Designing a Minibinder for Cmr5

The starting design is a helical minibinder of 90 residues that has no reliably predicted position on its target, the CRISPR type III-B/RAMP module-associated protein Cmr5 from Bacillales. All structures and binding effects here are model predictions, so experiments could show something different.

Target sequence: MKLIQHHYAEKAYQHVMNAKTNEENFSNQYGQLCHRFASMILTNGLRLTITFFEAKSKKGNAYQQFVQDIKETLDIQGDWSASNRNYLIKSRQALSASVWLKRYAESILKVEQGAENVEDIQ

Starting binder sequence: SSSRSAEWIEDLPDYFIQDIASHPEWREEFLEDLAEVDERLYRRIERRVDSLLERIDARIRRSRGELREAYREAKRGLRELRRELKRRRR

The two are predicted to dock like this:
Amino acid sequence: MKLIQHHYAEKAYQHVMNAKTNEENFSNQYGQLCHRFASMILTNGLRLTITFFEAKSKKGNAYQQFVQDIKETLDIQGDWSASNRNYLIKSRQALSASVWLKRYAESILKVEQGAENVEDIQ
Amino acid sequence: SSSRSAEWIEDLPDYFIQDIASHPEWREEFLEDLAEVDERLYRRIERRVDSLLERIDARIRRSRGELREAYREAKRGLRELRRELKRRRR
């Protein structure tokens, strides 16, 4: 338990630091995704959230990178789960990781949680 | 084994039920798992599905674009899950 939280913090730090090395528009988008990830999971579940982000992915954009980073953090390699129980574990792991992503988006990227309800419209 | 199955079902968050309902193969597996639980837990899941359907209408109204379409897909899945719960009841 304690080791898995440390793992998510390390992964989130690495991923957010990597996003920081990009252009400001990219890092702002990445930070916005960090803030929205948890709320979208709590509303839609992990699979639909990832499917939504994949639909918006394009070569080199923040959506593509964020999805790749999440799949790496959760160790997802194609087949998401053979059973609902395994999928539940992954969903809870995603929520745990999201706490660190939000924290580092604020501290490293300087992106605040803001237009959550408005951003979904646009 | 069967009491262990009931325990993890009792602890399910709403987002899990909603997400699973949107995927036919996962929905079917969930319905099979629910065939093993007692009547109290089964009816609790039915009530939670009804509650999710009420809440998702509000989310559809407040959303647009791809997110709205995702909510509509989740609603279709929850409706199908509710229908199957009623059909398999007893």

What happens with Y15L+R59G, in the binder's second and fourth helices? Predicted affinity decreases relative to the start. The mutations remove an aromatic ring and put flexible glycine into a helix, but neither design is placed reliably enough for contacts to explain the result.

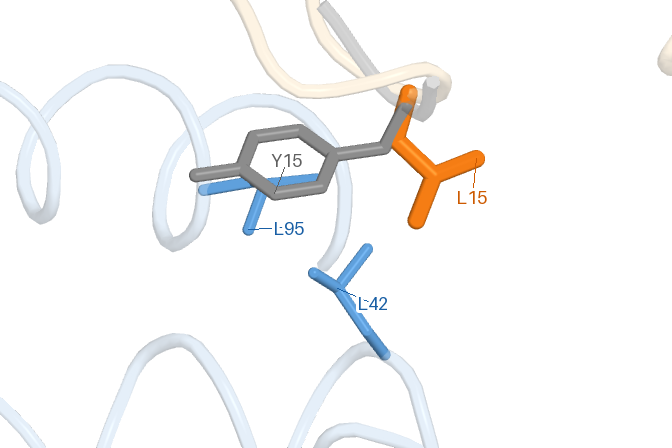
Y15L near target L42 and L95, with the old binder overlaid on the new pose, the old side chain gray, the new one orange and target residues blue. These views use one predicted model apiece and draw its polar contacts as dashes; only those that persist from model to model count as bonds in the text.

How does the starting design respond to D19E+E66P, in helices 2 and 5? It ranks lower, and its placement stays uncertain. Glutamate lengthens an acidic side chain and proline restricts the backbone, but their effects cannot be separated.

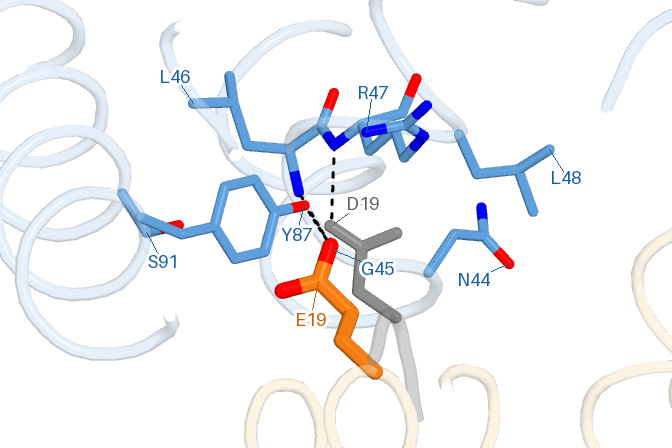
D19E with target N44, G45, L46, R47, L48, Y87 and S91.

What does D11Q do by removing a negative charge from the binder's first helix? Predicted affinity decreases. There is no dependable interface from which to read a cause.

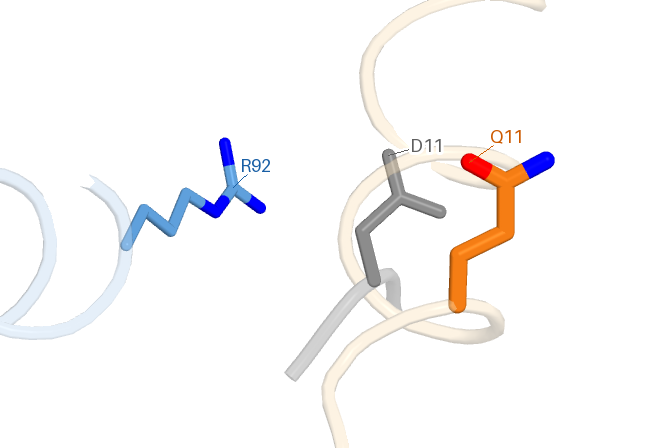
D11Q with target R92.

How does W26I, in helix 3, compare with the start? It ranks lower. A broad aromatic ring gives way to a smaller, branched side chain, and the binder still finds no clear site.

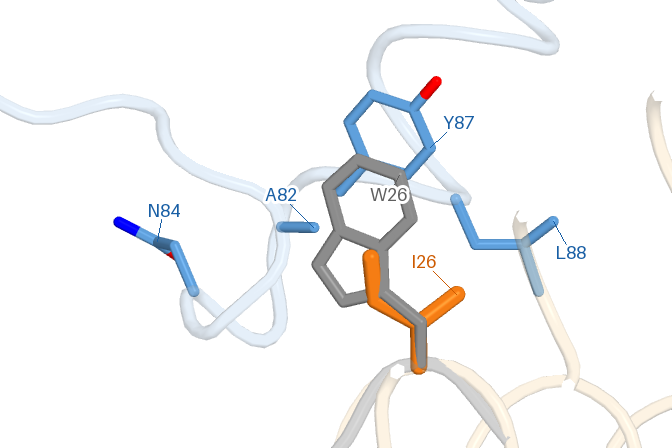
W26I with target A82, N84, Y87 and L88, the old binder overlaid on the new pose.

What follows from Y71F, in helix 5? Predicted affinity falls below that of the start. Only a hydroxyl group is removed, but the uncertain structures cannot show what it contributes.

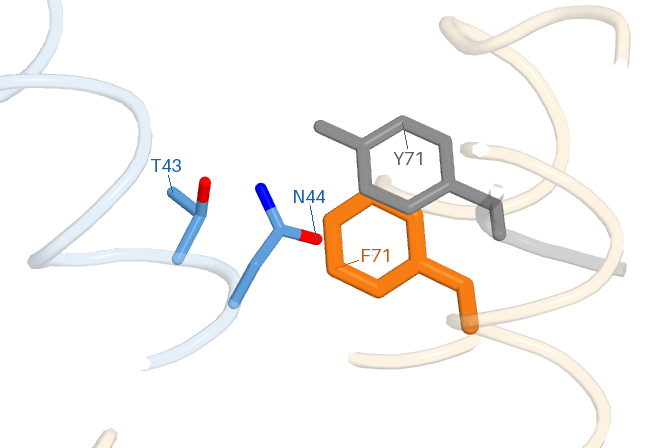
Y71F with target T43 and N44.

Where does Q18M, in helix 2, leave the design? It ranks below the start. Exchanging a polar amide for a flexible hydrophobic side chain leaves the binding mode unresolved.

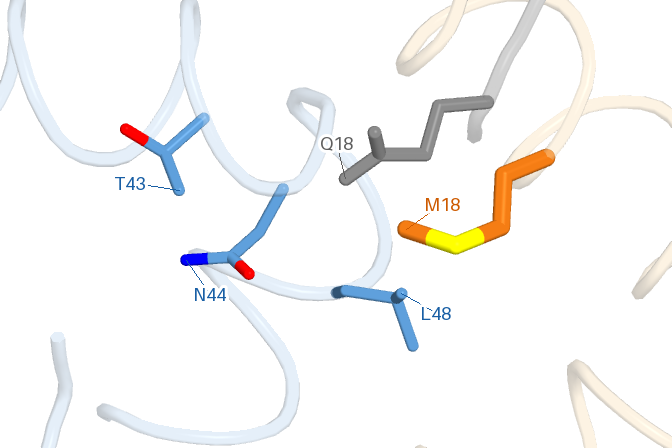
Q18M with target T43, N44 and L48.

What is the effect of D19N, in the same helix? Predicted affinity decreases. Asparagine keeps roughly the shape of aspartate without its charge, so the charge may matter, though no trustworthy contacts confirm this.

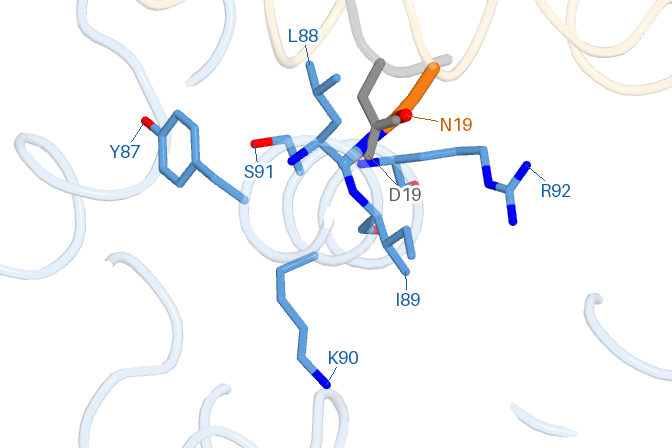
D19N with target Y87 through R92, the old binder overlaid on the new pose.

How does W26V fare in helix 3? This design ranks lower, so the start remains the best design so far. Valine, like isoleucine, branches close to the backbone, which can be unfavorable in a helix. With no settled pose, that explanation is tentative.

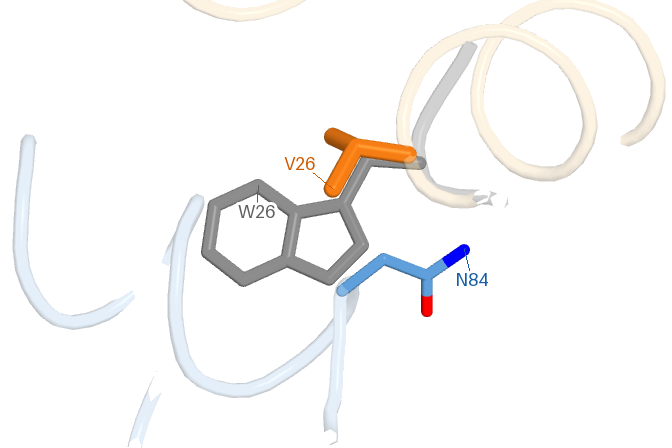
W26V with target N84, the old binder overlaid on the new pose.

What does A70L do in helix 5? Predicted affinity increases greatly, and the mutation is carried forward. The binder now takes a well-defined position, with L70 resting against target L48, T51 and F52. Leucine probably reaches across this largely hydrophobic helical patch in a way that alanine's methyl group cannot, anchoring the rest of the interface.

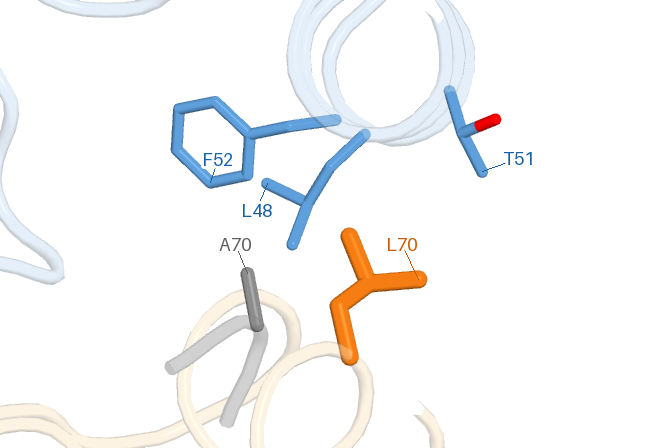
A70L with target L48, T51 and F52.

How does the A70L design respond to R64N, in the loop before helix 5? It ranks far lower, and R64 stays. The arginine lies against target D120 and Q122, and its backbone forms a hydrogen bond with the backbone of D120. With asparagine, the binder's placement becomes uncertain. Asparagine could make the same backbone bond, so the loss may reflect arginine's reach or its positive charge beside this acidic stretch.

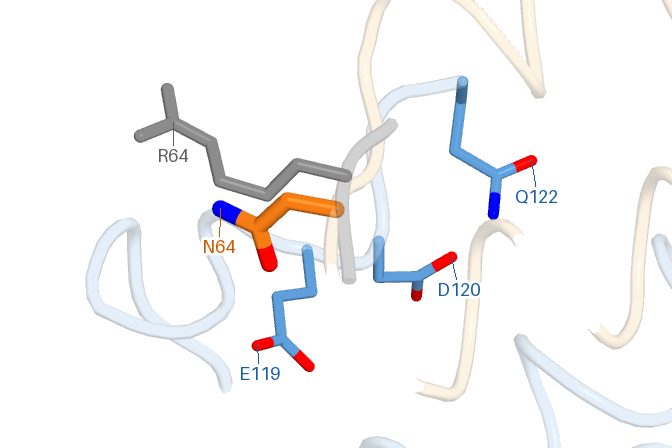
R64N with target E119, D120 and Q122.

What comes of adding W26L, in helix 3, to the A70L design? Predicted affinity increases, making W26L+A70L the best design so far. Tryptophan contacts target R47, W80 and Y87, whereas leucine sits against S83 and N84 and keeps the backbone hydrogen bond to N84. Binder E29 also gains a hydrogen bond to target N84. The smaller side chain may let helix 3 settle closer to this residue. Leucine also suits helices better than isoleucine or valine, although those were tried without L70, so the comparison is imperfect.

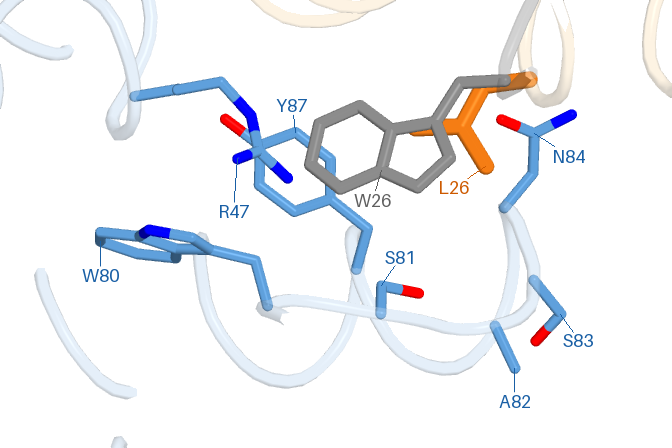
W26L with target R47, W80, S81, A82, S83, N84 and Y87.

Where does H23V+V37A, which changes two binder loops, place the design? It ranks higher, and both mutations are kept. V23 touches target R47 just as histidine does, while position 37 has no consistent target contact before or after. Elsewhere, binder E66 comes to rest against target K56. A small adjustment in fit is plausible, but neither mutation can be credited alone.

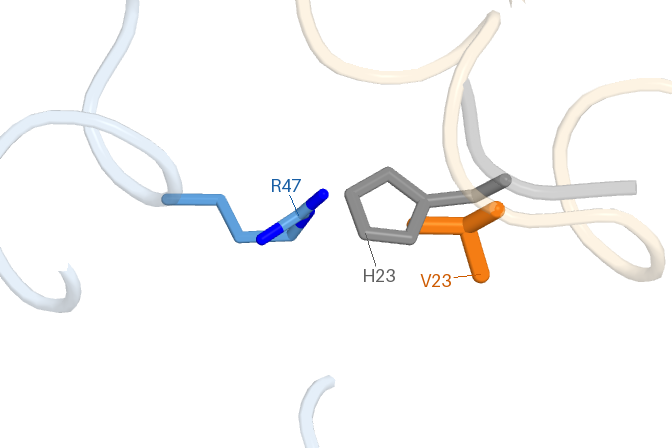
H23V with target R47.

What does Y71F do in helix 5 now that these mutations are in place? Predicted affinity decreases sharply, so tyrosine is retained. Y71 forms a hydrogen bond with target N44 and lies against N44 and L48, while the phenylalanine design cannot be placed with confidence. Because the ring is unchanged, the hydroxyl and its bond to N44 are the likely reason tyrosine is preferred.

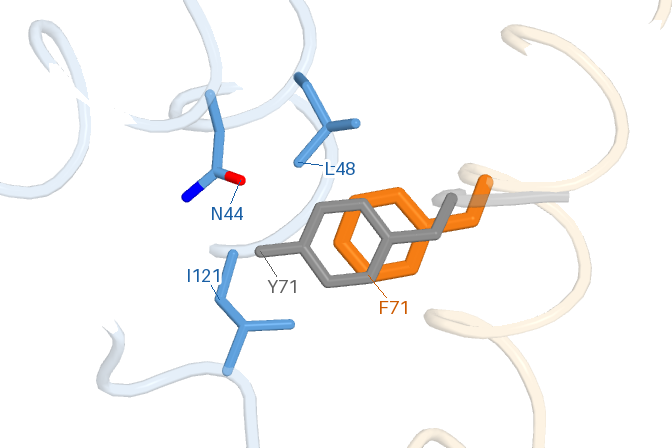
Y71F with target N44, L48 and I121.

How does D19F, in helix 2, compare with the best design so far? It ranks far lower and is dropped. D19 nestles against target G45, R47 and Y87, accepts hydrogen bonds from the backbone of L46, R47 and L48, and adds a salt bridge to R47 and a hydrogen bond to Y87. Backbone amides beside an arginine make a natural site for a small carboxylate. Phenylalanine is bulky and can make none of these bonds, which probably explains why the defined pose disappears.

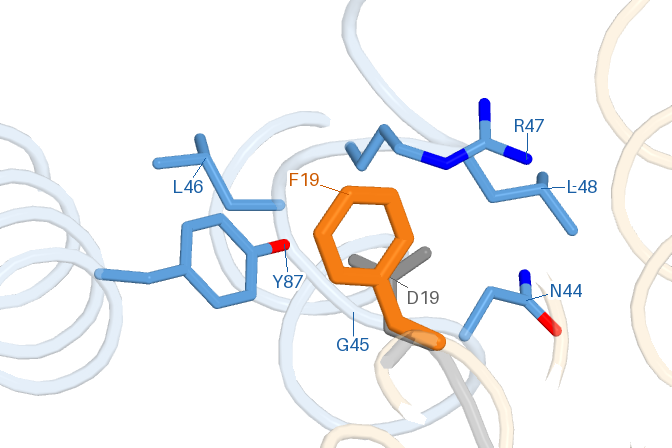
D19F with target N44 through L48 and Y87, the variant overlaid on the earlier design's pose.

What is the result of V23M+E29F, in a binder loop and helix 3? There is a large decrease in predicted affinity, and neither mutation is kept. Beforehand, V23 touches target R47, while E29 lies against S83 and N84 and forms hydrogen bonds with the backbone and side chain of N84. Afterward, no reliable arrangement emerges. Phenylalanine cannot replace those bonds, but the longer methionine could also contribute.

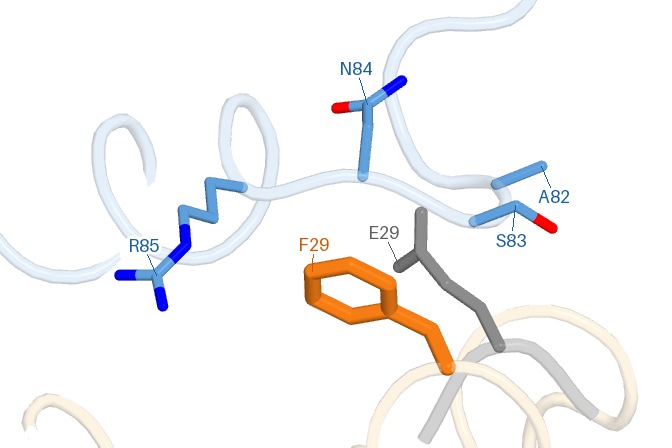
E29F with target A82, S83, N84 and R85.

What happens with F16A, in helix 2? The design ranks higher and becomes the best design so far. F16 presses against target N84, Y87 and L88, whereas alanine only grazes Y87 and L88. Binder W8 now reaches target L88 and binder I20 reaches N84, although binder E29 loses its contact with S83. Removing the ring may give neighboring side chains room to approach, so a residue that touches the target is not necessarily the best fit there.

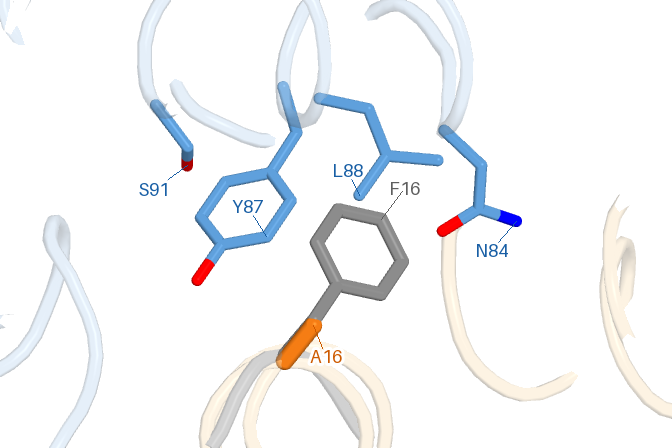
F16A with target N84, Y87, L88 and S91.

How does E29R+Y71R, in helices 3 and 5, affect this design? Predicted affinity decreases steeply, and the pair is set aside. R29 gives up glutamate's contacts with target N84 for a hydrogen bond to the backbone of A82. R71 still bonds to target N44 and adds a bond to the backbone of Q122, but loses tyrosine's packing against N44 and L48.

Other contacts shift too. Binder W8 moves from target L88 to R85, binder P13 meets L88, and the backbone of binder D11 bonds to target R92. Binder L26 leaves target S83, and binder R62 loses its backbone bond with Q122. The new contacts apparently fail to make up for the old ones, though each mutation's share is unknown.

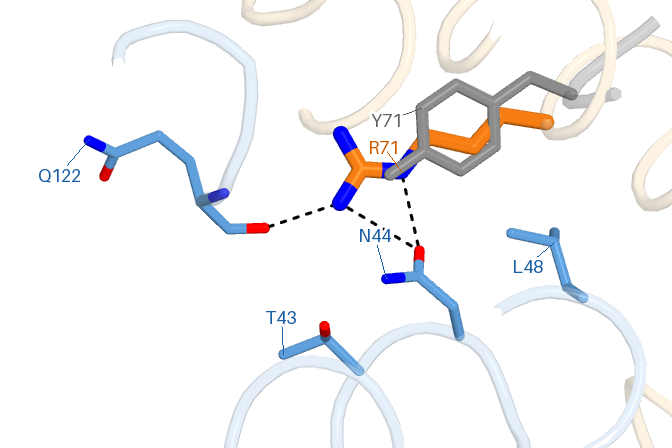
Y71R with target T43, N44, L48 and Q122.

The best design overall is F16A+H23V+W26L+V37A+A70L. It ranks far higher than the start and has a confidently predicted interface.

Final binder sequence: SSSRSAEWIEDLPDYAIQDIASVPELREEFLEDLAEADERLYRRIERRVDSLLERIDARIRRSRGELRELYREAKRGLRELRRELKRRRR

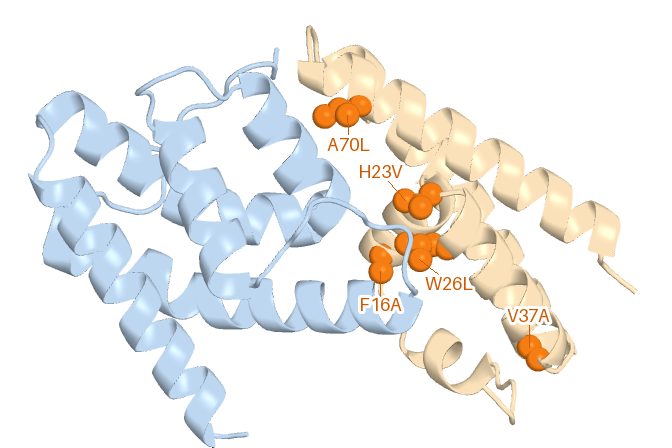
The final complex, with the target pale blue, the binder pale orange and side chains that differ from the start as orange spheres.

The predictions favor a binder that combines a hydrophobic anchor with well-matched polar groups. Leucine at binder position 70 covers target L48, T51 and F52, and tyrosine at 71 supplies both a ring against L48 and a hydroxyl for N44. Aspartate at 19 engages the target backbone from L46 to L48, along with the side chains of R47 and Y87. Arginine at 64 lies along the target's tail at D120 and Q122.

Around target N84, Y87 and L88, the predictions favor modest bulk, with alanine at binder position 16 and leucine at 26. Glutamate at 29 provides hydrogen bonds to N84, though it is never changed alone. In the final model, binder W8 and L12 cover target L88, binder V23 meets W80 and S81, and binder Y15 rests on I41, L42, N44 and G45. For higher predicted affinity, avoid large aromatics at binder positions 16, 19 and 26, asparagine at 64, and the loss of the tyrosine hydroxyl at 71.